# Nanobody design against Immunity protein 50

The target is Immunity protein 50 of a polymorphic toxin system from Granulicella aggregans.

Target sequence: MQVLDIQGYSYEPSEGLLRTLNRSLVTSGGWVIDRRPISSTNYEFTLEIELRFVLDLYAGVIASGVELTRANHLAFTDLCTCRLHLKGSSELRQIIGIRLEVCFLSQQGSNALLHPGYSVA

Starting nanobody, numbered sequentially: QVQLVEYGGGSVQAGGYLRLSCVASGSTFDIENMGWYRQAPGKERELVASITRSGRTSYADSVKGRFTISRDNAKNTVYLQMNSLKPEDTAVYYCAANGVDDDYNAYWGQGTQVTVSS

Co-folded model of the target and the binder:
């Protein structure tokens, strides 16, 4: 199975955006297999989707408020272009994996909450 | 919270058929996608078939034309009709579901063994 690694970022609080993103991924035809923090500011979604829905997925990621680098925009648009060249082909139903990492820039100071002096009840 | 229970696994001769079902219970209003994964010994888990609430289906290349997924939204049940079974279809089959607004990742059943002998 082909796997695409995508990195994005957001200036919005993680709580609301993670919910909105999950909704967009699922309604676009994605299977969200895992969502986990990978650091105090970064979260990773692991998902699978049919190639034919990748344009809808891309639109949903952007609509959720995730910002993508130019390289990651190009990675998505290359998949969308590949989809167009396969029009009418059974390969459009091939399943691809996506690892989407989102960095929440508004939370960059939150590392202090993970230092030894922080108490969690 | 959603619980998934699989039914219908077992042993069958090559060329035979089986029908799997998976019943979802609990807070099922949010479920959009349902489907089946399988994992054979020594292999990675793979998506076999999926179906959306509206009835859009997808299939792995290895099962196209032999397997059919369907669902009954009123019963929160997904079915997998497996025809022309091959020894290569031998695996544990897992039911899976995704919600739209759910904070959980995919929900998984416990799995049901399917064994196809030559």
């Amino acid at each position: 199975m082909q796997v695409l690694d995508i990195q994005g970022y957001s200036y919005e609080p993680s709580e609301g955006l993670l919910r909105t993103l999950n909704r967009s991924l699922v309604t676009s035809g994605g299977w969200v297999i895992d969502r986990r923090p990978i650091s105090s500011t970064n979260y990773e979604f692991t998902l699978e989707i049919e190639l034919r829905f990748v344009l809808d997925l891309y639109a949903g990621v952007i609509a959720s408020g995730v910002e993508l680098t130019r390289a990651n925009h190009l990675a998505f648009t290359d998949l969308c272009t590949c989809r167009l060249h396969l029009k009418g082909s059974s390969e459009l139903r091939q399943i691809i994996g996506i690892r989407l990492e989102v960095c929440f820039l508004s939370q960059q100071g939150s590392n202090a909450l993970l230092h030894p002096g922080y108490s969690v009840a | 919270q959603v619980q998934l229970v699989e039914y219908g696994g077992g042993s069958v001769q090559a060329g035979g058929y089986l029908r799997l079902s998976c019943v979802a219970s609990g807070s099922t209003f949010d479920i959009e996608n349902m489907g089946w994964y399988r994992q054979a010994p020594g292999k990675e888990r793979e998506l076999v078939a999926s179906i959306t609430r509206s009835g859009r289906t997808s299939y792995a290349d290895s099962v196209k034309g032999r397997f059919t997924i369907s669902r009954d939204n009123a019963k929160n049940t997904v079915y997998l009709q497996m025809n022309s079974l091959k020894p290569e279809d031998t695996a544990v089959y897992y039911c899976a579901a995704n919600g739209v607004d759910d904070d959980y990742n995919a929900y998984w059943g416990q799995g049901t063994q399917v064994t196809v002998s030559s």

All structures and outcomes here are model predictions, untested by experiment.

## Round 1

When the binder mutations Asn33→Leu, Asn98→Leu and Asn105→Pro were modeled, the complex was destabilized. These asparagines, in CDR1 and CDR3, had hydrogen-bonded to the backbone of target Gly30, Val32 and Arg35, respectively. The replacement side chains cannot form such bonds, but with no reliable pose, blame could not be assigned. The starting design remained the template.

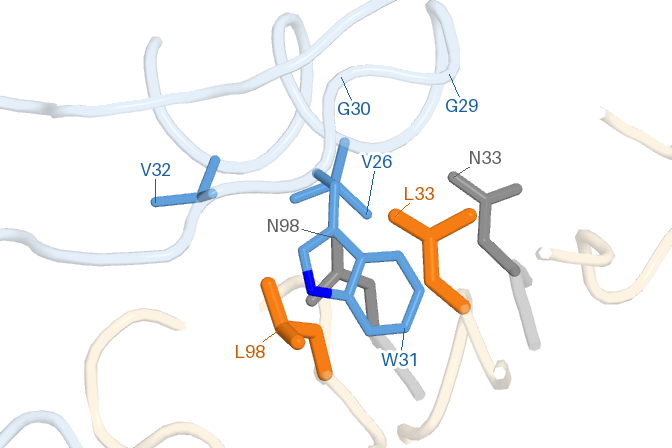
Asn98→Leu and Asn33→Leu near target Val26, Gly30, Trp31 and Val32, with old side chains gray, new ones orange and target residues blue. These views use one predicted model apiece and draw its polar contacts as dashes; the text follows the consensus of the predictions, so the two can differ.

## Round 2

I'd call Ser50→Thr, Arg56→Trp and Asn98→Leu a heavy loser for predicted binding. In CDR2, Ser50 had rested against target Trp31 and Arg56 against Phe53. Added bulk may have crowded these aromatics, though the variant could not be placed with confidence.

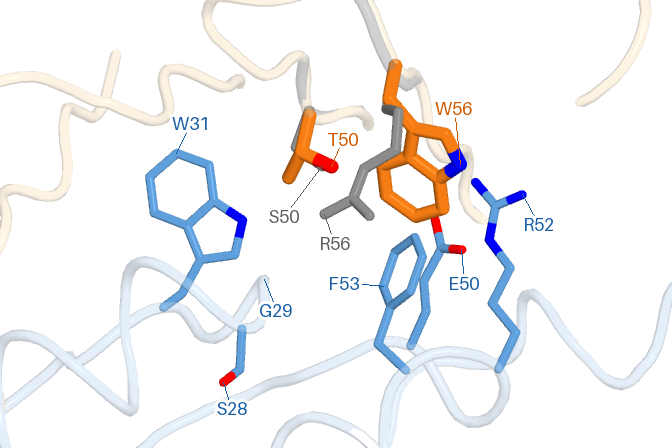
Arg56→Trp and Ser50→Thr, laid onto the earlier pose, near target Trp31 and Phe53.

## Round 3

Flagging Asp102→Pro: probably looser than the template. This CDR3 aspartate had only grazed target Asn22, and the variant's pose was uncertain, so contacts did not explain the loss.

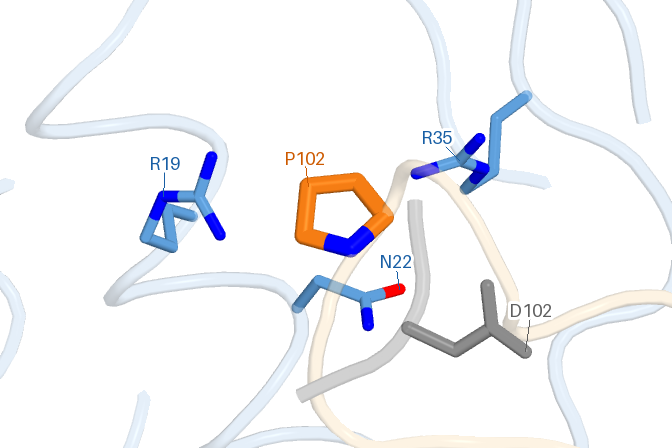
Asp102→Pro near target Arg19, Asn22 and Arg35.

## Round 4

When Asn33→Leu, Thr52→Leu and Asp102→Pro were modeled together, the complex was greatly stabilized. Leu33 gave up the hydrogen bond to target Gly30 and lay against Gly29 and Trp31. In CDR2, Leu52 reached target Thr27 and Gly29, where threonine had made no lasting contact. Glycine leaves backbone exposed, which a leucine can cover.

Pro102 nestled against target Leu18, Arg19, Asn22 and Arg35, with a backbone hydrogen bond to Arg35. Binder Arg56 gained a salt bridge to Asp56, while binder Asp101 lost its bridge to Arg23. Since proline alone had been unfavorable, context evidently mattered. This variant became the template.

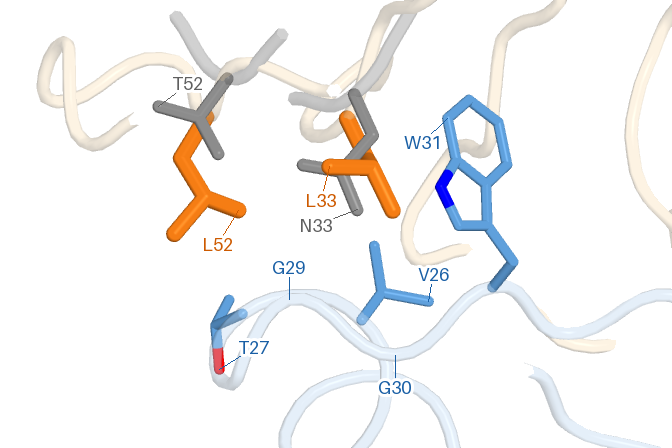
Asn33→Leu and Thr52→Leu near target Thr27, Gly29, Gly30 and Trp31.

## Round 5

I'd call Asn98→Gln neutral for predicted binding. The longer amide kept the contacts with target Val26, Trp31 and Val32, including the hydrogen bond to the Val32 backbone. The site apparently accepted either length, and the template was unchanged.

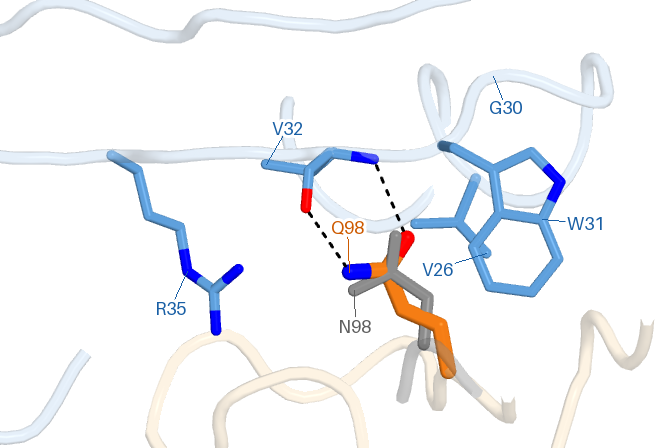
Asn98→Gln near target Val26, Trp31 and Val32.

## Round 6

Flagging Tyr59→Asp, Asp101→Ser and Asn105→Phe: probably far looser than the template. In CDR2, Asp59 lacked the tyrosine's backbone hydrogen bond to target Glu50. Phe105 leaned on target Asp34 and Arg35 but lost the asparagine's hydrogen bonds to them, plausibly a poor trade on a charged surface. Position 101 only brushed target Asn22 either way, while binder Pro102 lost some packing.

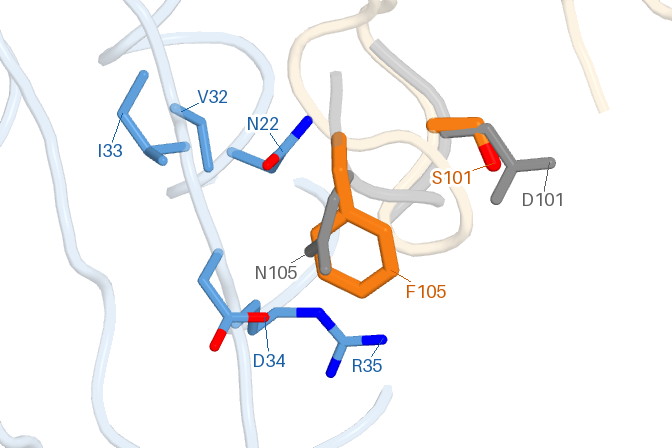
Asn105→Phe and Asp101→Ser near target Asn22, Asp34 and Arg35.

## Round 7

When Ser50→Asn, Arg56→His and Val100→Ile were modeled, the complex was severely destabilized, leaving no trustworthy pose. Ser50 had hydrogen-bonded to target Trp31, and Val100 had sat against Arg23. Arg56 had bonded to target Asp56 and the Ser28 backbone. Histidine, shorter and mostly uncharged, would struggle to replace it.

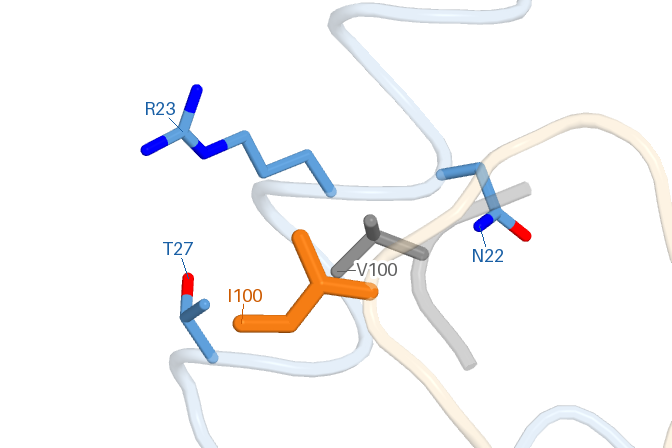
Val100→Ile near target Asn22, Arg23 and Thr27.

## Round 8

I'd call Leu33→Ile, Arg56→Met and Asn98→Phe a major loser for predicted binding. Methionine cannot form the salt bridge to target Asp56, phenylalanine has no amide for the Val32 backbone, and isoleucine presents a different shape to Trp31. Any could have mattered, as no dependable pose emerged.

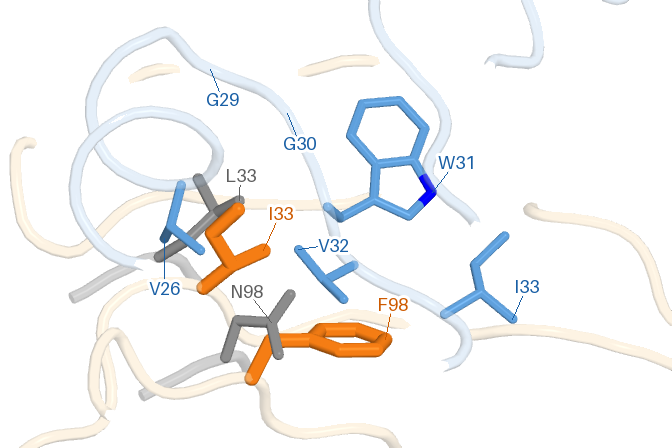
Asn98→Phe and Leu33→Ile near target Val26, Gly29, Trp31 and Val32.

## Round 9

Flagging Leu33→Phe, Leu52→Tyr and Gly99→Lys: probably much looser than the template. Both leucines had touched target Gly29, while Gly99 in CDR3 had skimmed Asn22 and Val26. All the replacements were larger, suggesting crowding, but the pose was too uncertain to tell.

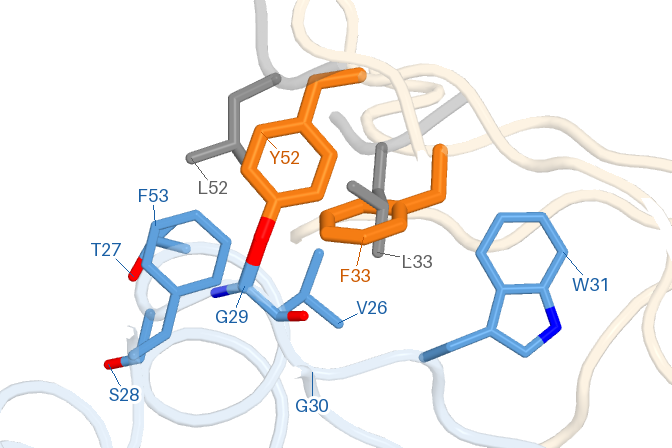
Leu33→Phe and Leu52→Tyr near target Thr27, Gly29 and Trp31.

## Round 10

When Gly35→Asp, Ser50→Tyr and Pro102→Tyr were modeled, the complex was strongly destabilized and could not be reliably positioned. Binder Gly35, in CDR1, and Ser50 had both bordered target Trp31, where charge or bulk may fit poorly. Tyrosine also removed the compact proline ring that had lain against target Arg19 and Asn22.

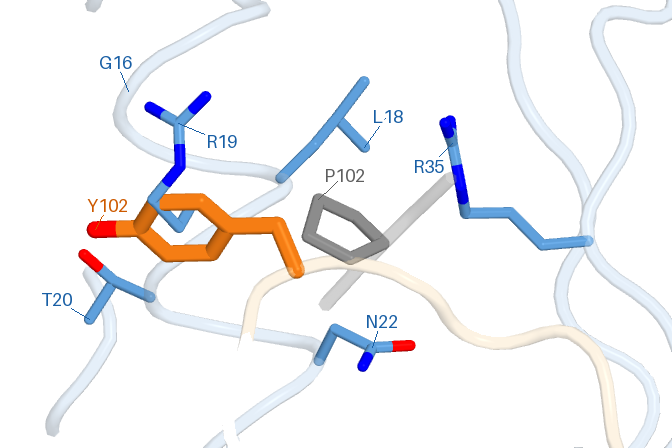
Pro102→Tyr, laid onto the earlier pose, near target Leu18, Arg19, Asn22 and Arg35.

## Round 11

I'd call Leu52→Ser, Ser58→Gly and Asn98→Lys a heavy loser for predicted binding. The mutations removed the leucine covering target Gly29 and the CDR2 hydroxyl bonded to Glu50, and put a charge where asparagine had met Val26 and Trp31. Without a credible pose, their effects could not be separated.

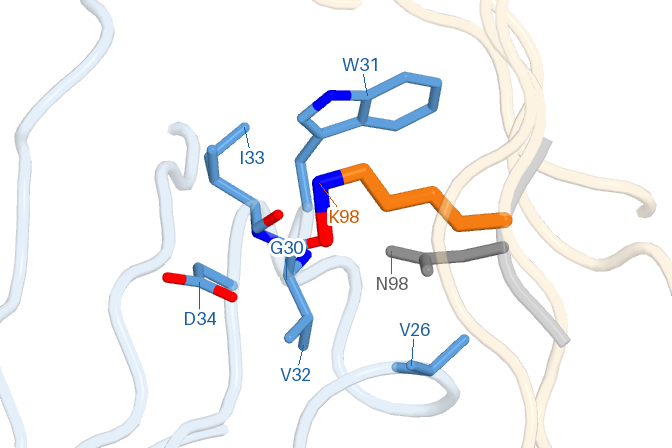
Asn98→Lys near target Val26, Trp31 and Val32.

## Round 12

Flagging Ala106→Ile: probably tighter than the template. This CDR3 alanine had scarcely reached target Val32 and Ile33, whereas isoleucine packed against Trp31 and Ile33. It likely filled spare room beside this hydrophobic strand. Although binder Tyr59 lost its backbone bond to Glu50, the variant became the template.

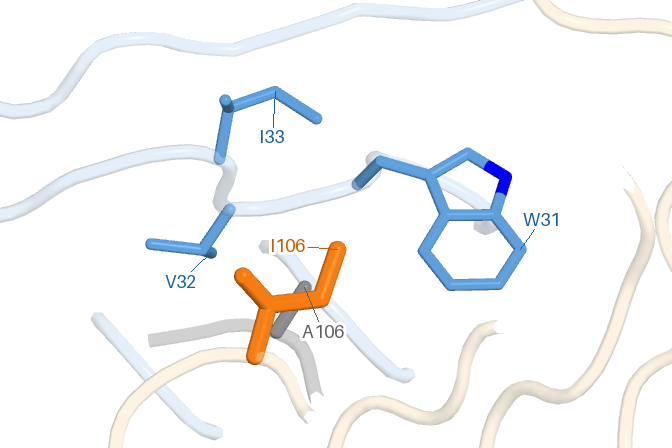
Ala106→Ile near target Trp31, Val32 and Ile33.

## Round 13

When the reversion Leu33→Asn was modeled, the complex was destabilized. Asparagine restored the hydrogen bond to target Gly30 and still touched Trp31, but lost Gly29. Nonpolar coverage seemed worth more here than a hydrogen bond that water could also supply. Leu33 stayed.

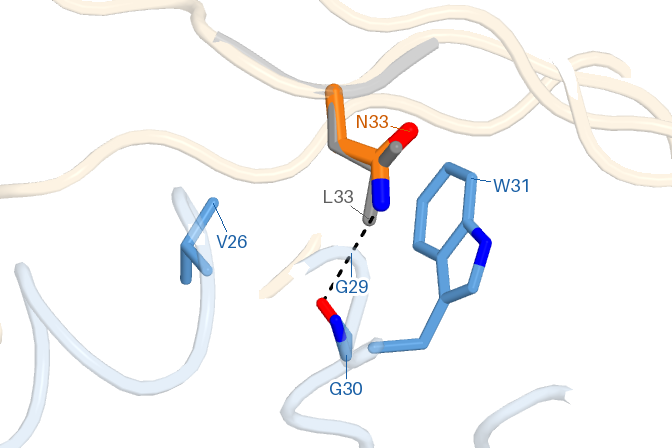
Leu33→Asn near target Gly29, Gly30 and Trp31.

## Round 14

I'd call Asn98→Asp, Pro102→Ile and Asn105→Ser a major loser for predicted binding. Aspartate lacks the amide donor that probably served the target Val32 backbone, and isoleucine lacks the rigidity proline had beside Arg19 and Asn22. Asn105 had only grazed target Arg35 in this template. No convincing pose was available to test these explanations.

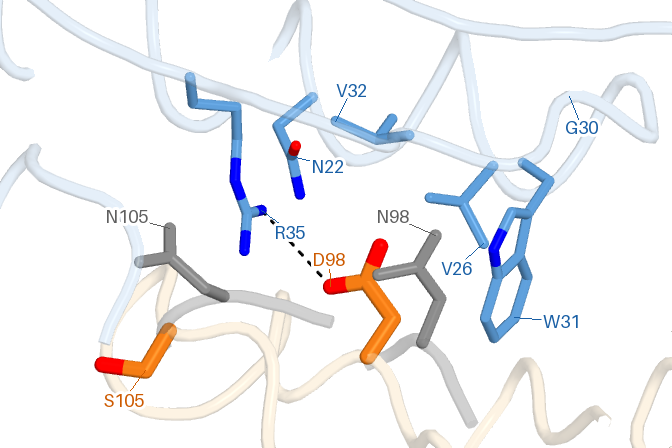
Asn98→Asp and Asn105→Ser near target Val26, Trp31, Val32 and Arg35.

## Round 15

Flagging Glu32→Gln, Ser58→Gly and Asn98→Gln: probably tighter than the template. In CDR1, Gln32 kept contact with target Thr27 but left Val26, while Gln98 preserved the asparagine's contacts. Gly58 surrendered the hydrogen bond to target Glu50, and binder Ser50 took up bonding to that glutamate. Binder Leu33 also gained contact with Gly30.

Asn98→Gln had been neutral in an earlier template, hinting that the other mutations or the combination mattered. All three were carried forward.

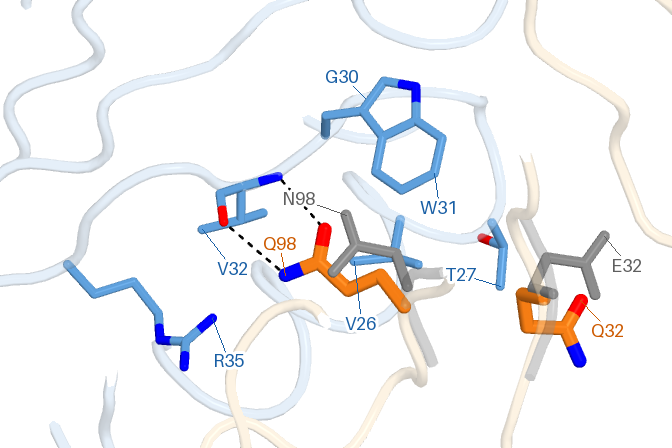
Asn98→Gln and Glu32→Gln near target Val26, Thr27, Trp31 and Val32.

## Round 16

When Gly35→Leu, Asp103→Pro and Tyr104→Val were modeled, the complex was severely destabilized, with its pose unresolved. Proline removed a CDR3 salt bridge to target Arg19, valine may have disturbed the backbone bond from position 104 to Arg35, and leucine may have crowded Trp31. The template was retained.

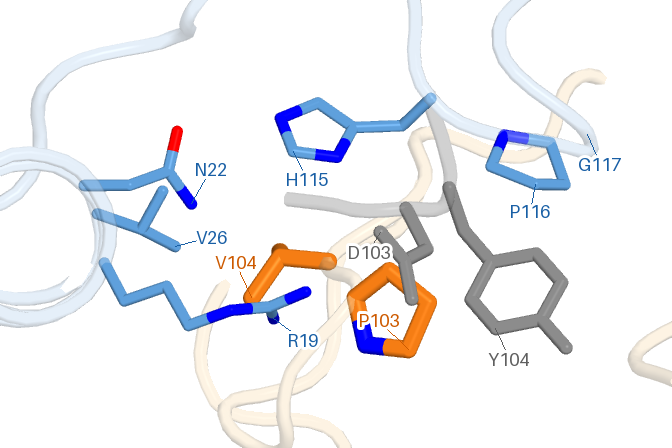
Asp103→Pro and Tyr104→Val, laid onto the earlier pose, near target Arg19, Asn22 and Val26.

## The final design and the target's preferences

The best design came from round 15 and was predicted to bind far better than the start, with a confidently modeled interface. It carried Glu32→Gln, Asn33→Leu, Thr52→Leu, Ser58→Gly, Asn98→Gln, Asp102→Pro and Ala106→Ile.

Final sequence: QVQLVEYGGGSVQAGGYLRLSCVASGSTFDIQLMGWYRQAPGKERELVASILRSGRTGYADSVKGRFTISRDNAKNTVYLQMNSLKPEDTAVYYCAAQGVDPDYNIYWGQGTQVTVSS

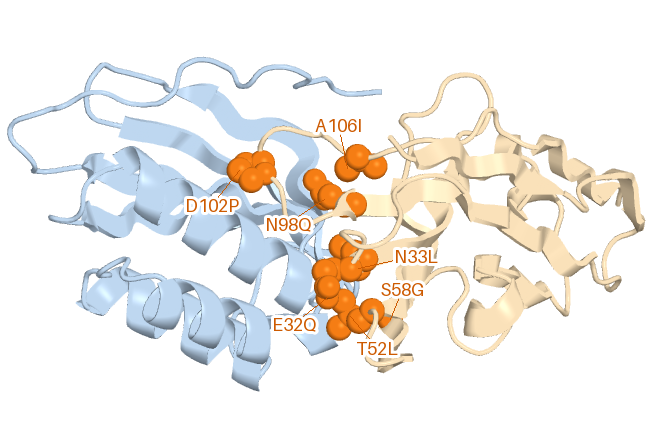
The final complex, with the target pale blue, the binder pale orange and side chains that differ from the start as orange spheres.

The predictions favored medium-sized aliphatic side chains around target Gly29, Trp31 and Ile33. Binder Leu33 and Ile106 each had support from a single mutation, while Leu52 arrived in a group. Framework Tyr37 and Leu47 also packed against Trp31.

Around that patch, the favored design used an amide at binder position 98 for the target Val32 backbone, Ser50 for Trp31 and Glu50, and Arg56 for Phe53 and Asp56. In CDR3, Asp101 and Asp103 paired with target Arg19, and the backbones of Pro102 and Tyr104 bonded to Arg35. Pro102 was favored only alongside the two leucines.

The predictions argued against returning binder position 33 to asparagine. More tentatively, since these mutations came in groups, they disfavored enlarging Gly35 or Ser50, placing aromatics at 33 or 52, replacing Arg56, and removing the amide at 98.